A loop arginine, lying just ahead of a strand in which threonines alternate with phenylalanines, was the most distinctive residue of this site. The target was a DUF4879 domain-containing protein from Paenibacillus macerans, possibly a single domain of it, and the binder was a 63-residue minibinder.

Target sequence: MVWSGISLMSALAFFLLPSSASAAPTPPLTGVSIVGITPDGNGYKGSNSNLSGTECVIAVYCQGTIWAPPNYPVISQGGELVPTTEDRPNEYVTDSGGYVIGTVHYRAFDLSDVTTGILSASAQDYNTPHRTFTDFISIIVS

Starting binder: MKEIIVTITYNDMTQEEADKIGEAIAEKLKELGYIESVDDADYDFYKDEEGNKKLKVVYKLKD

Predicted structure:
């Protein structure tokens, strides 16, 4: 059964590989952190609460896997949604074993959509019951 | 409009332990007839200005 044996081994490998990966639980969302904000849209590694210009980029780290839709942290001020767009592709954070433990999202927004005050960034856990995690930053718009 | 809001400071416990407290409150509110389902609650984990770990739960009461 040479031909059939090769097919059986290949089929078994396909089933085992995806099944083993799918058996591991999706990492829960355990935190949301604002890790940077810039006034010029260039992506900032730290935070800058004094904002000027026309566009800003907020960098939000989500530890774990977030629920979709949307598949990105939502920015709000005073309970009102701040419209955002993707500034650049997500950055994946890995542990020492190479497993993805979280994701940095870079969201661009118009400074005309916000005022001096507090911004919030929120995301929901991918796993049921989709708990919400929020972080805050104080901004000054000049 | 009709809500019960509970805020738990959980510096000395895990997120899972805080979540279980929120769930226990939901179960009791359902038992007493205030909510239809334990899922009629919004959970939000955050840190306050002083770095305290907080869980805010908003229970949506039925009419």
């Amino acid at each position: 059964m040479v031909w059939s044996g090769i097919s059986l081994m290949s089929a078994l490998a396909f089933f085992l590989l995806p099944s083993s990966a799918s058996a591991a639980p999706t990492p829960p969302l355990t935190g949301v952190s604002i890790v940077g904000i810039t006034p010029d849209g260039n992506g900032y590694k730290g935070s800058n609460s004094n904002l000027s210009g026309t566009e800003c980029v907020i960098a939000v780290y989500c530890q774990g896997t977030i629920w979709a839709p949307p598949n990105y942290p939502v920015i709000s001020q005073g309970g009102e949604l701040v419209p955002t767009t993707e500034d650049r592709p997500n950055e994946y954070v890995t542990d020492s074993g190479g497993y993805v433990i979280g994701t940095v999202h870079y969201r661009a927004f118009d400074l005309s959509d916000v005022t001096t005050g507090i911004l919030s960034a929120s995301a929901q856990d991918y796993n049921t019951p989709h708990r919400t995690f929020t972080d805050f930053i104080s901004i000054i718009v000049s | 409009m009709k809500e019960i809001i509970v805020t738990i400071t959980y510096n000395d416990m895990t997120q899972e332990e805080a979540d279980k407290i929120g769930e226990a409150i939901a179960e009791k509110l359902k038992e007493l007839g205030y909510i239809e389902s334990v899922d009629d609650a919004d959970y939000d984990f955050y840190k306050d200005e002083e770095g305290n770990k907080k869980l805010k739960v908003v229970y949506k009461l039925k009419d």

All structures and outcomes here were computed, and none was measured in an experiment.

In the starting model, the binder's second strand (Tyr43, Asp44, Phe45 and Tyr46) ran alongside the target from Arg131 to Phe136. From the binder's first helix, Asp19 and Glu23 formed salt bridges to target Arg131, while Gln15 touched target Thr30 and Phe133. Each candidate was made from, and compared with, the parent sequence, meaning the most favorably predicted design up to that point.

## Candidate 1

The combination p.Asp19Trp/p.Tyr43Gly/p.Tyr46Thr was expected to hurt binding. It removed the binder's helix carboxylate at 19 and strand ring at 43, which had met target Arg131, along with the ring at 46 that had covered target Thr134 and Phe136. The model could not place this binder reliably, and no single mutation could be blamed. The parent sequence stayed.

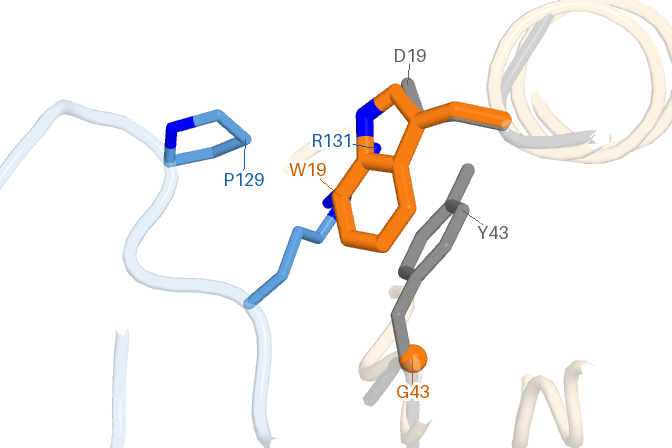
Binder mutations p.Tyr43Gly and p.Asp19Trp are overlaid on the earlier pose near target Pro129 and Arg131, with old side chains gray, new ones orange and target residues blue. In every panel, a dashed line is a polar contact in that particular model; the text follows the consensus of the predictions, so the two can differ.

## Candidate 2

With p.Tyr46Gly, predicted binding was greatly reduced. Binder Tyr46 had rested against target Thr134 and Phe136, whereas the glycine version had no dependable placement. Glycine offers no side chain and makes a strand more flexible, so it probably cost both contact surface and strand stability. It was discarded.

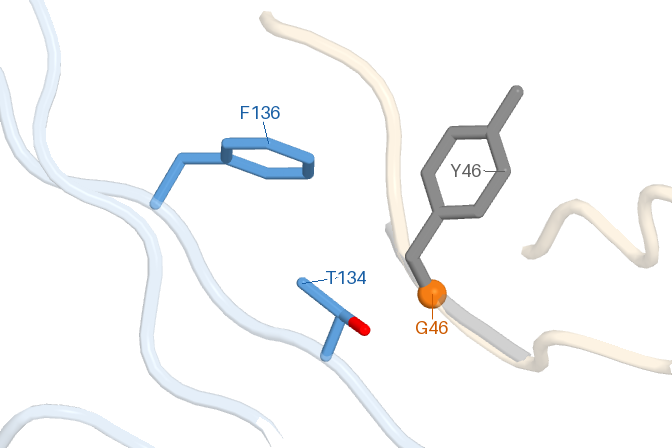
Binder p.Tyr46Gly is shown beside target Thr134 and Phe136.

## Candidate 3

The mutation p.Tyr43Thr was predicted to be severely damaging. Binder Tyr43 had leaned on target Arg131 while its backbone paired with target Thr132, and with threonine the docking became uncertain. Threonine generally suits strands, so the likelier loss was the aromatic ring, a good partner for arginine's flat, charged end. Tyr43 was retained.

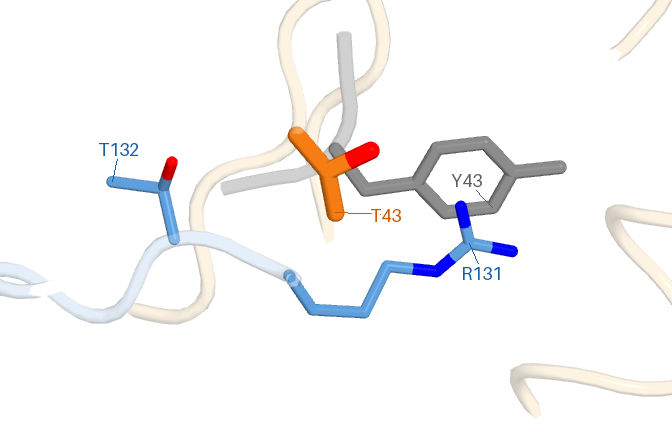
Binder p.Tyr43Thr is superimposed on the earlier pose, with target Arg131 and Thr132.

## Candidate 4

Carrying p.Met13Leu/p.Glu23Asp/p.Tyr46Gln, the binder was much more likely to bind, by the model. Binder position 13, in a loop, made no lasting contact with the target as either residue. Asp23 preserved the helix's salt bridge to target Arg131, and Gln46 stayed against target Phe136 but no longer touched Thr134.

New contacts appeared farther along the binder. Lys47 paired its backbone with target Thr134, and Glu49 hydrogen-bonded to the backbone and side chain of target Ser138. This longer seam plausibly explained the gain, though the credit could not be divided among the mutations. All three entered the parent sequence.

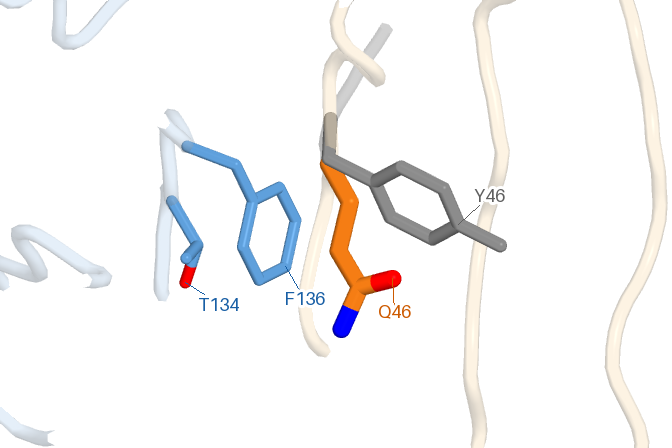
Binder p.Tyr46Gln appears with target Thr134 and Phe136.

## Candidate 5

Predicted binding fell sharply with p.Asp44Leu. In the binder's second strand, Asp44 had lain against target Thr132 and hydrogen-bonded to Thr134, but the leucine variant found no convincing position on the target. These threonines present hydroxyl groups, which a hydrocarbon side chain could cover but not satisfy. The aspartate remained.

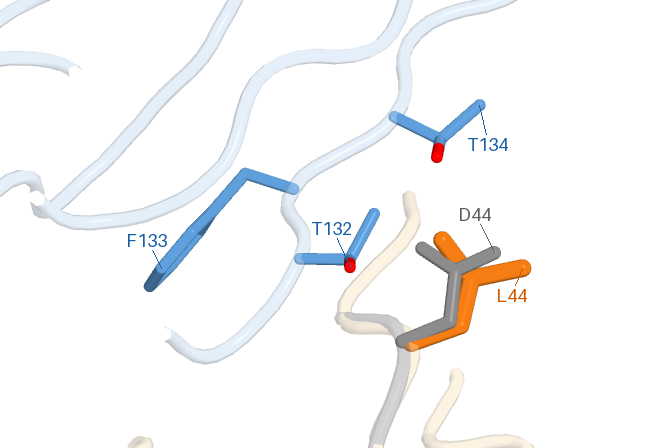
Binder p.Asp44Leu is laid over the earlier pose, next to target Thr132, Phe133 and Thr134.

## Candidate 6

The substitution p.Gln46Asn was predicted to be damaging. The shorter amide touched target Thr134 as well as Phe136, and binder Gln15 regained a hydrogen bond to the backbone of target Thr30. However, binder Lys47 lost its pairing with Thr134, and Glu49 lost its hydrogen bonds to target Ser138. Asparagine favors strands less than glutamine does and may have loosened this end of the seam. Gln46 was kept.

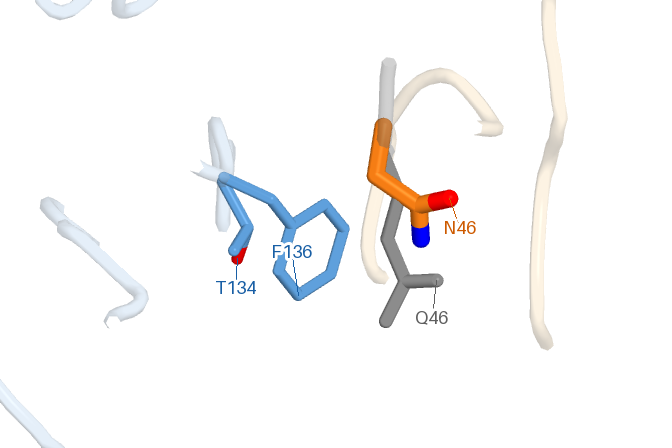
Target Thr134 and Phe136 are drawn alongside binder p.Gln46Asn.

## Candidate 7

By the model, p.Glu49Ser left the binder less likely to bind. From its loop, binder Glu49 had reached target Ile137 and Ser138 and hydrogen-bonded to the latter. Serine kept no persistent contact, presumably because it was too short to span the gap. The parent sequence was left as it was.

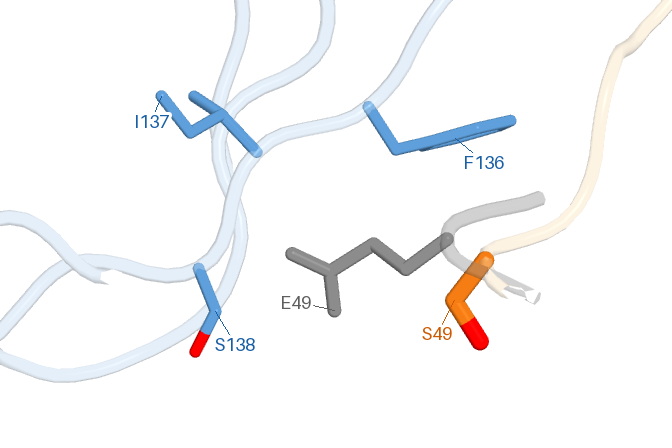
Binder p.Glu49Ser is shown near target Phe136, Ile137 and Ser138.

## Candidate 8

For p.Asp23Gln, predicted binding was improved. Binder Asp23 had formed a salt bridge with target Arg131, which glutamine only grazed, while binder Gln15 recovered its hydrogen bond to the backbone of target Thr30. With binder Asp19 already serving the arginine, another acid may have added little, and glutamine is better suited to a helix than aspartate. Gln23 was carried forward.

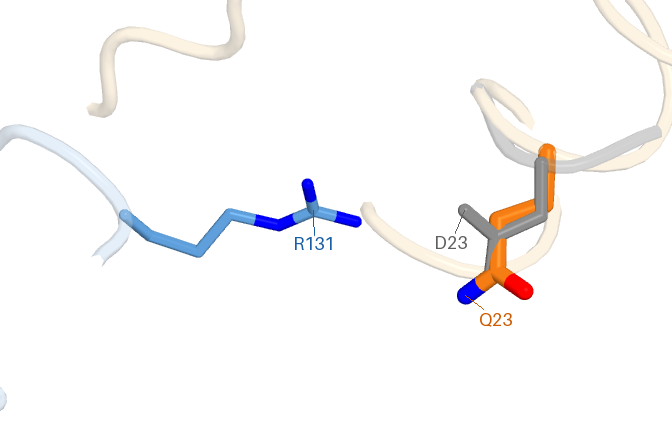
Binder p.Asp23Gln is shown with target Arg131.

## Candidate 9

The mutation p.Gln15Glu was expected to hurt badly. Glutamate at this binder helix position still touched target Phe133, but the hydrogen bond to the backbone of target Thr30 disappeared and the binder shifted on the target. The shapes are nearly identical, so the likely problem was a negative charge close to an aromatic ring and a backbone carbonyl. It was not adopted.

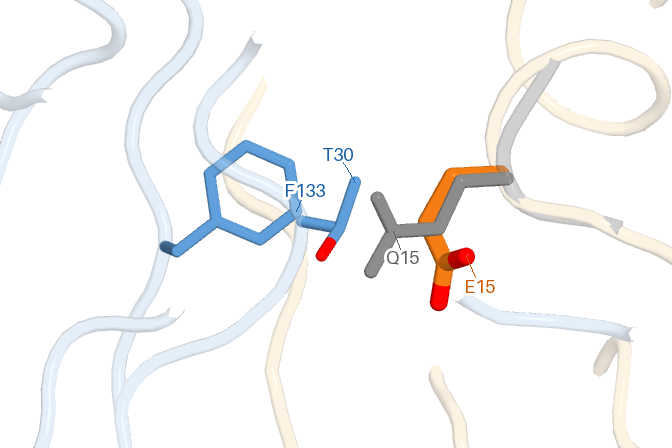
Binder p.Gln15Glu is seen with target Thr30 and Phe133, the old binder overlaid on the new pose.

## Candidate 10

Predicted binding was essentially unchanged by p.Gln23Met. Like glutamine, methionine at this binder position merely brushed target Arg131. Both are uncharged and comfortable in a helix, and polarity apparently mattered little at the rim of the interface. The parent sequence kept Gln23.

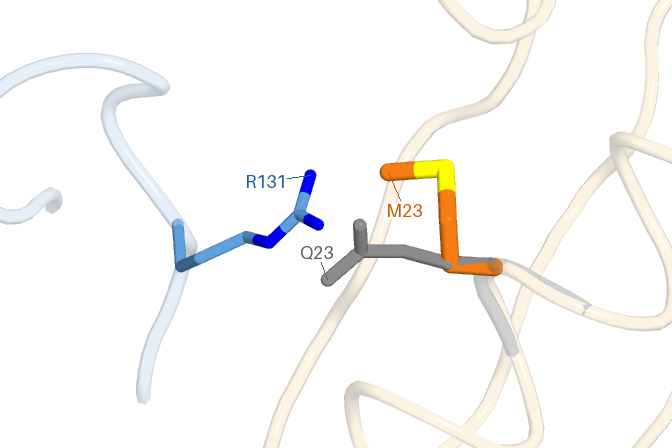
Binder p.Gln23Met is drawn near target Arg131, with the old binder superimposed on the new pose.

## Candidate 11

The substitution p.Gln15Leu was predicted to be advantageous. Binder Leu15 gave up the hydrogen bond to the backbone of target Thr30 and instead nestled against Thr30 and Phe133. The hydrogen bond was therefore dispensable. Together with the glutamate result, this suggested a patch that accepted a neutral amide, preferred a nonpolar side chain and resisted negative charge. Leu15 joined the parent sequence.

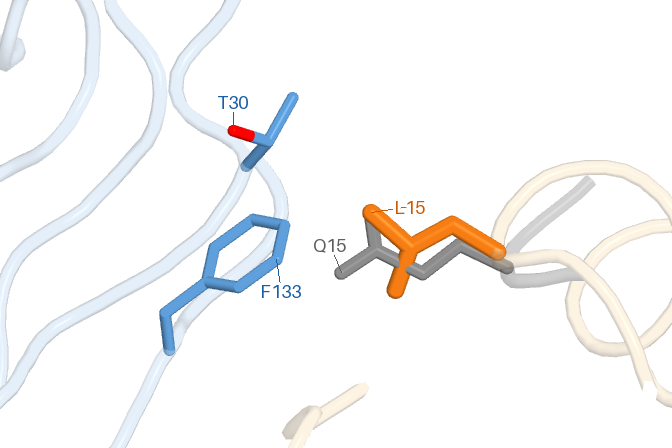
Binder p.Gln15Leu appears beside target Thr30 and Phe133.

## Candidate 12

With p.Asp44Phe, the binder was far less likely to bind, by the model. The ring still lay against target Thr132, but the hydrogen bond to target Thr134 was gone, as was binder Lys47's backbone pairing with that residue. As with leucine, a larger nonpolar group seemed a poor substitute for a small hydrogen-bond acceptor. Asp44 stayed.

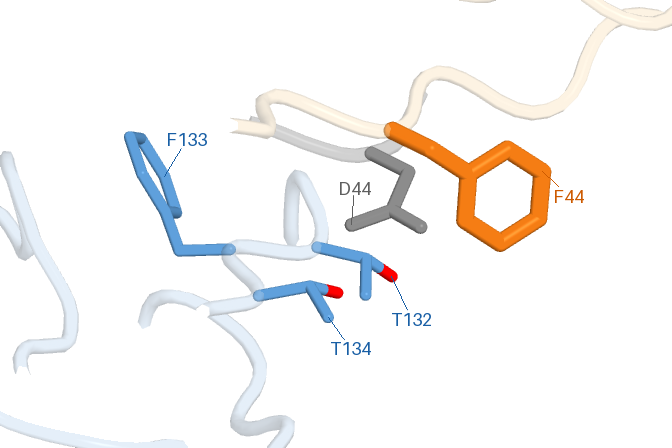
Binder p.Asp44Phe is shown across from target Thr132, Phe133 and Thr134.

## Candidate 13

Together, p.Leu15His/p.Asp19Ile/p.Asp44His were expected to hurt greatly. In the binder, they put a polar ring where leucine had met target Thr30 and Phe133, removed the acid facing target Arg131, and replaced the aspartate bonded to target Thr134. No trustworthy complex emerged. Any of these changes could have contributed, and none was kept.

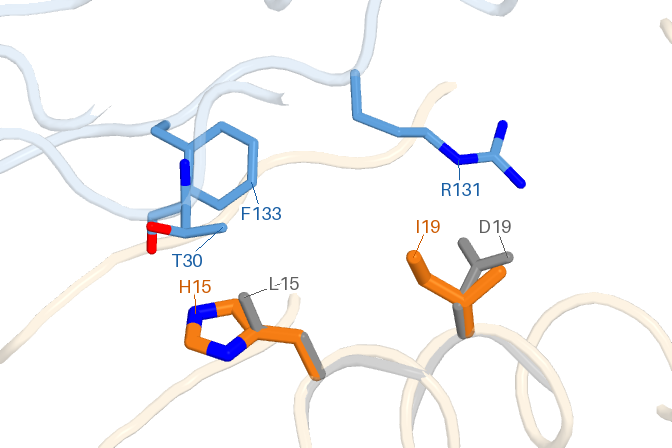
Binder p.Leu15His and p.Asp19Ile are overlaid on the earlier pose, with target Thr30, Arg131 and Phe133.

## Candidate 14

On its own, p.Asp19Ala greatly reduced predicted binding. Binder Asp19 had been the helix's remaining salt-bridge partner for target Arg131, and without it the model could not settle on a placement. Alanine fits helices well, which pointed to the missing carboxylate as the cause. The parent sequence retained Asp19.

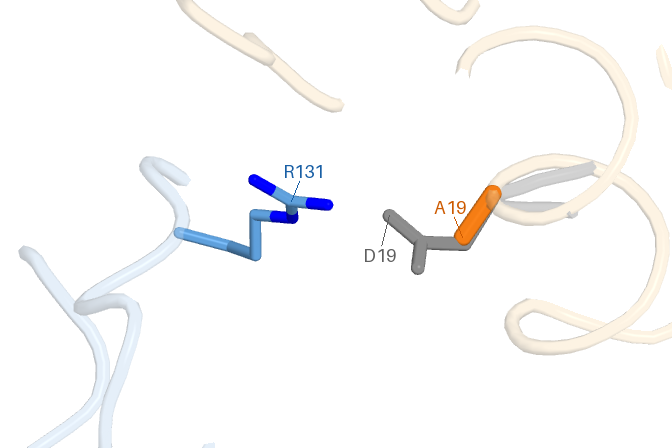
Binder p.Asp19Ala is superimposed on the earlier pose beside target Arg131.

## Candidate 15

The set p.Tyr43Ile/p.Phe45Tyr/p.Glu49Tyr was predicted to be highly damaging. Binder Tyr43 and Phe45 had flanked target Arg131, with Phe45 also touching Phe133, and binder Glu49 had held target Ser138. The variant's position was too uncertain for new contacts to be read. Losing the ring at 43 and the acid at 49 echoed earlier setbacks, but the added hydroxyl at 45 could not be judged separately. The set was dropped.

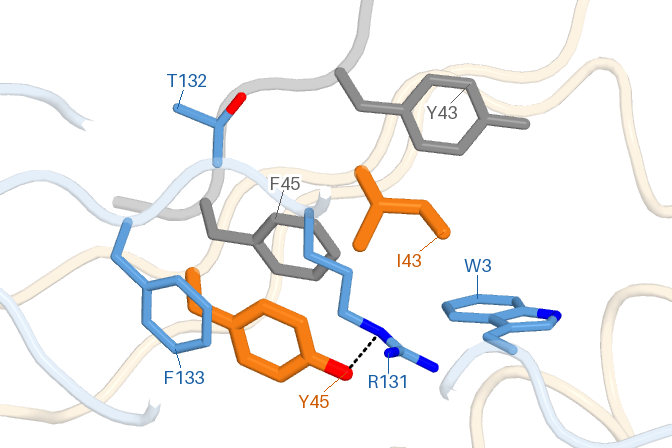
Binder p.Phe45Tyr and p.Tyr43Ile are shown with target Trp3, Arg131, Thr132 and Phe133.

## Candidate 16

After p.Phe45Leu, predicted binding was much reduced. Binder Phe45 had pressed against target Arg131 and Phe133 while its backbone paired with Thr132 and Thr134. The leucine variant could not be docked with any certainty. Being nonpolar was apparently not enough, and the ring's size and flat face probably mattered. Phe45 was kept.

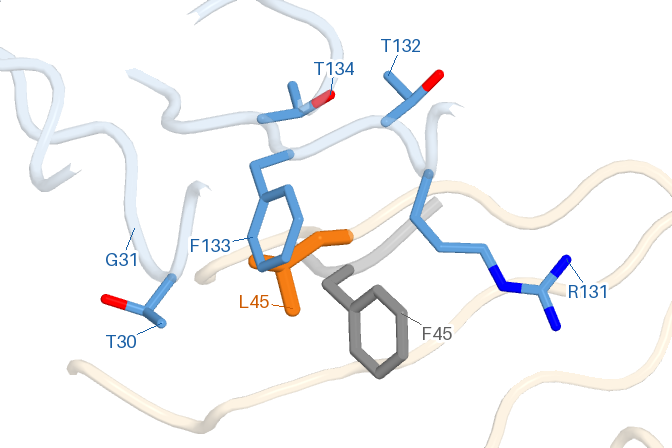
Binder p.Phe45Leu is laid onto the earlier pose among target Thr30, Gly31, Arg131, Thr132, Phe133 and Thr134.

## The final design

Candidate 11 was the best overall, carrying p.Met13Leu/p.Gln15Leu/p.Glu23Gln/p.Tyr46Gln relative to the start. Its predicted binding was greatly improved, and its interface was modelled with confidence. Besides pairing with target Thr134, binder Lys47 formed a hydrogen bond to target Ser33 and a salt bridge to Asp135.

Final binder: MKEIIVTITYNDLTLEEADKIGQAIAEKLKELGYIESVDDADYDFQKDEEGNKKLKVVYKLKD

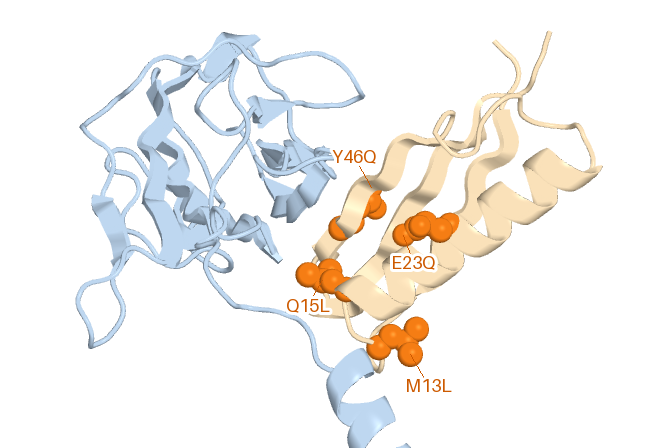
The whole final complex is shown with the target pale blue, the binder pale orange and side chains that differ from the start as orange spheres.

## What this target wanted

The predictions favored a binder strand paired with target Thr132 and Thr134, with contacts continuing to Ser138. Around target Arg131 and Phe133, they favored an acid at binder position 19, aromatic rings at 43 and 45, and a nonpolar leucine at 15. Farther along, they favored a small hydrogen-bond acceptor, aspartate, at 44, glutamine at 46 against target Phe136, and the reach of glutamate at 49. Binder Lys47 complemented target Asp135, though it was never varied. At position 23, uncharged glutamine or methionine served about equally.

The changes to avoid, by these predictions, were negative charge at binder position 15, loss of the acid at 19, smaller nonaromatic residues at 43 or 45, bulky hydrophobic groups at 44, glycine or asparagine at 46, and a short side chain at 49.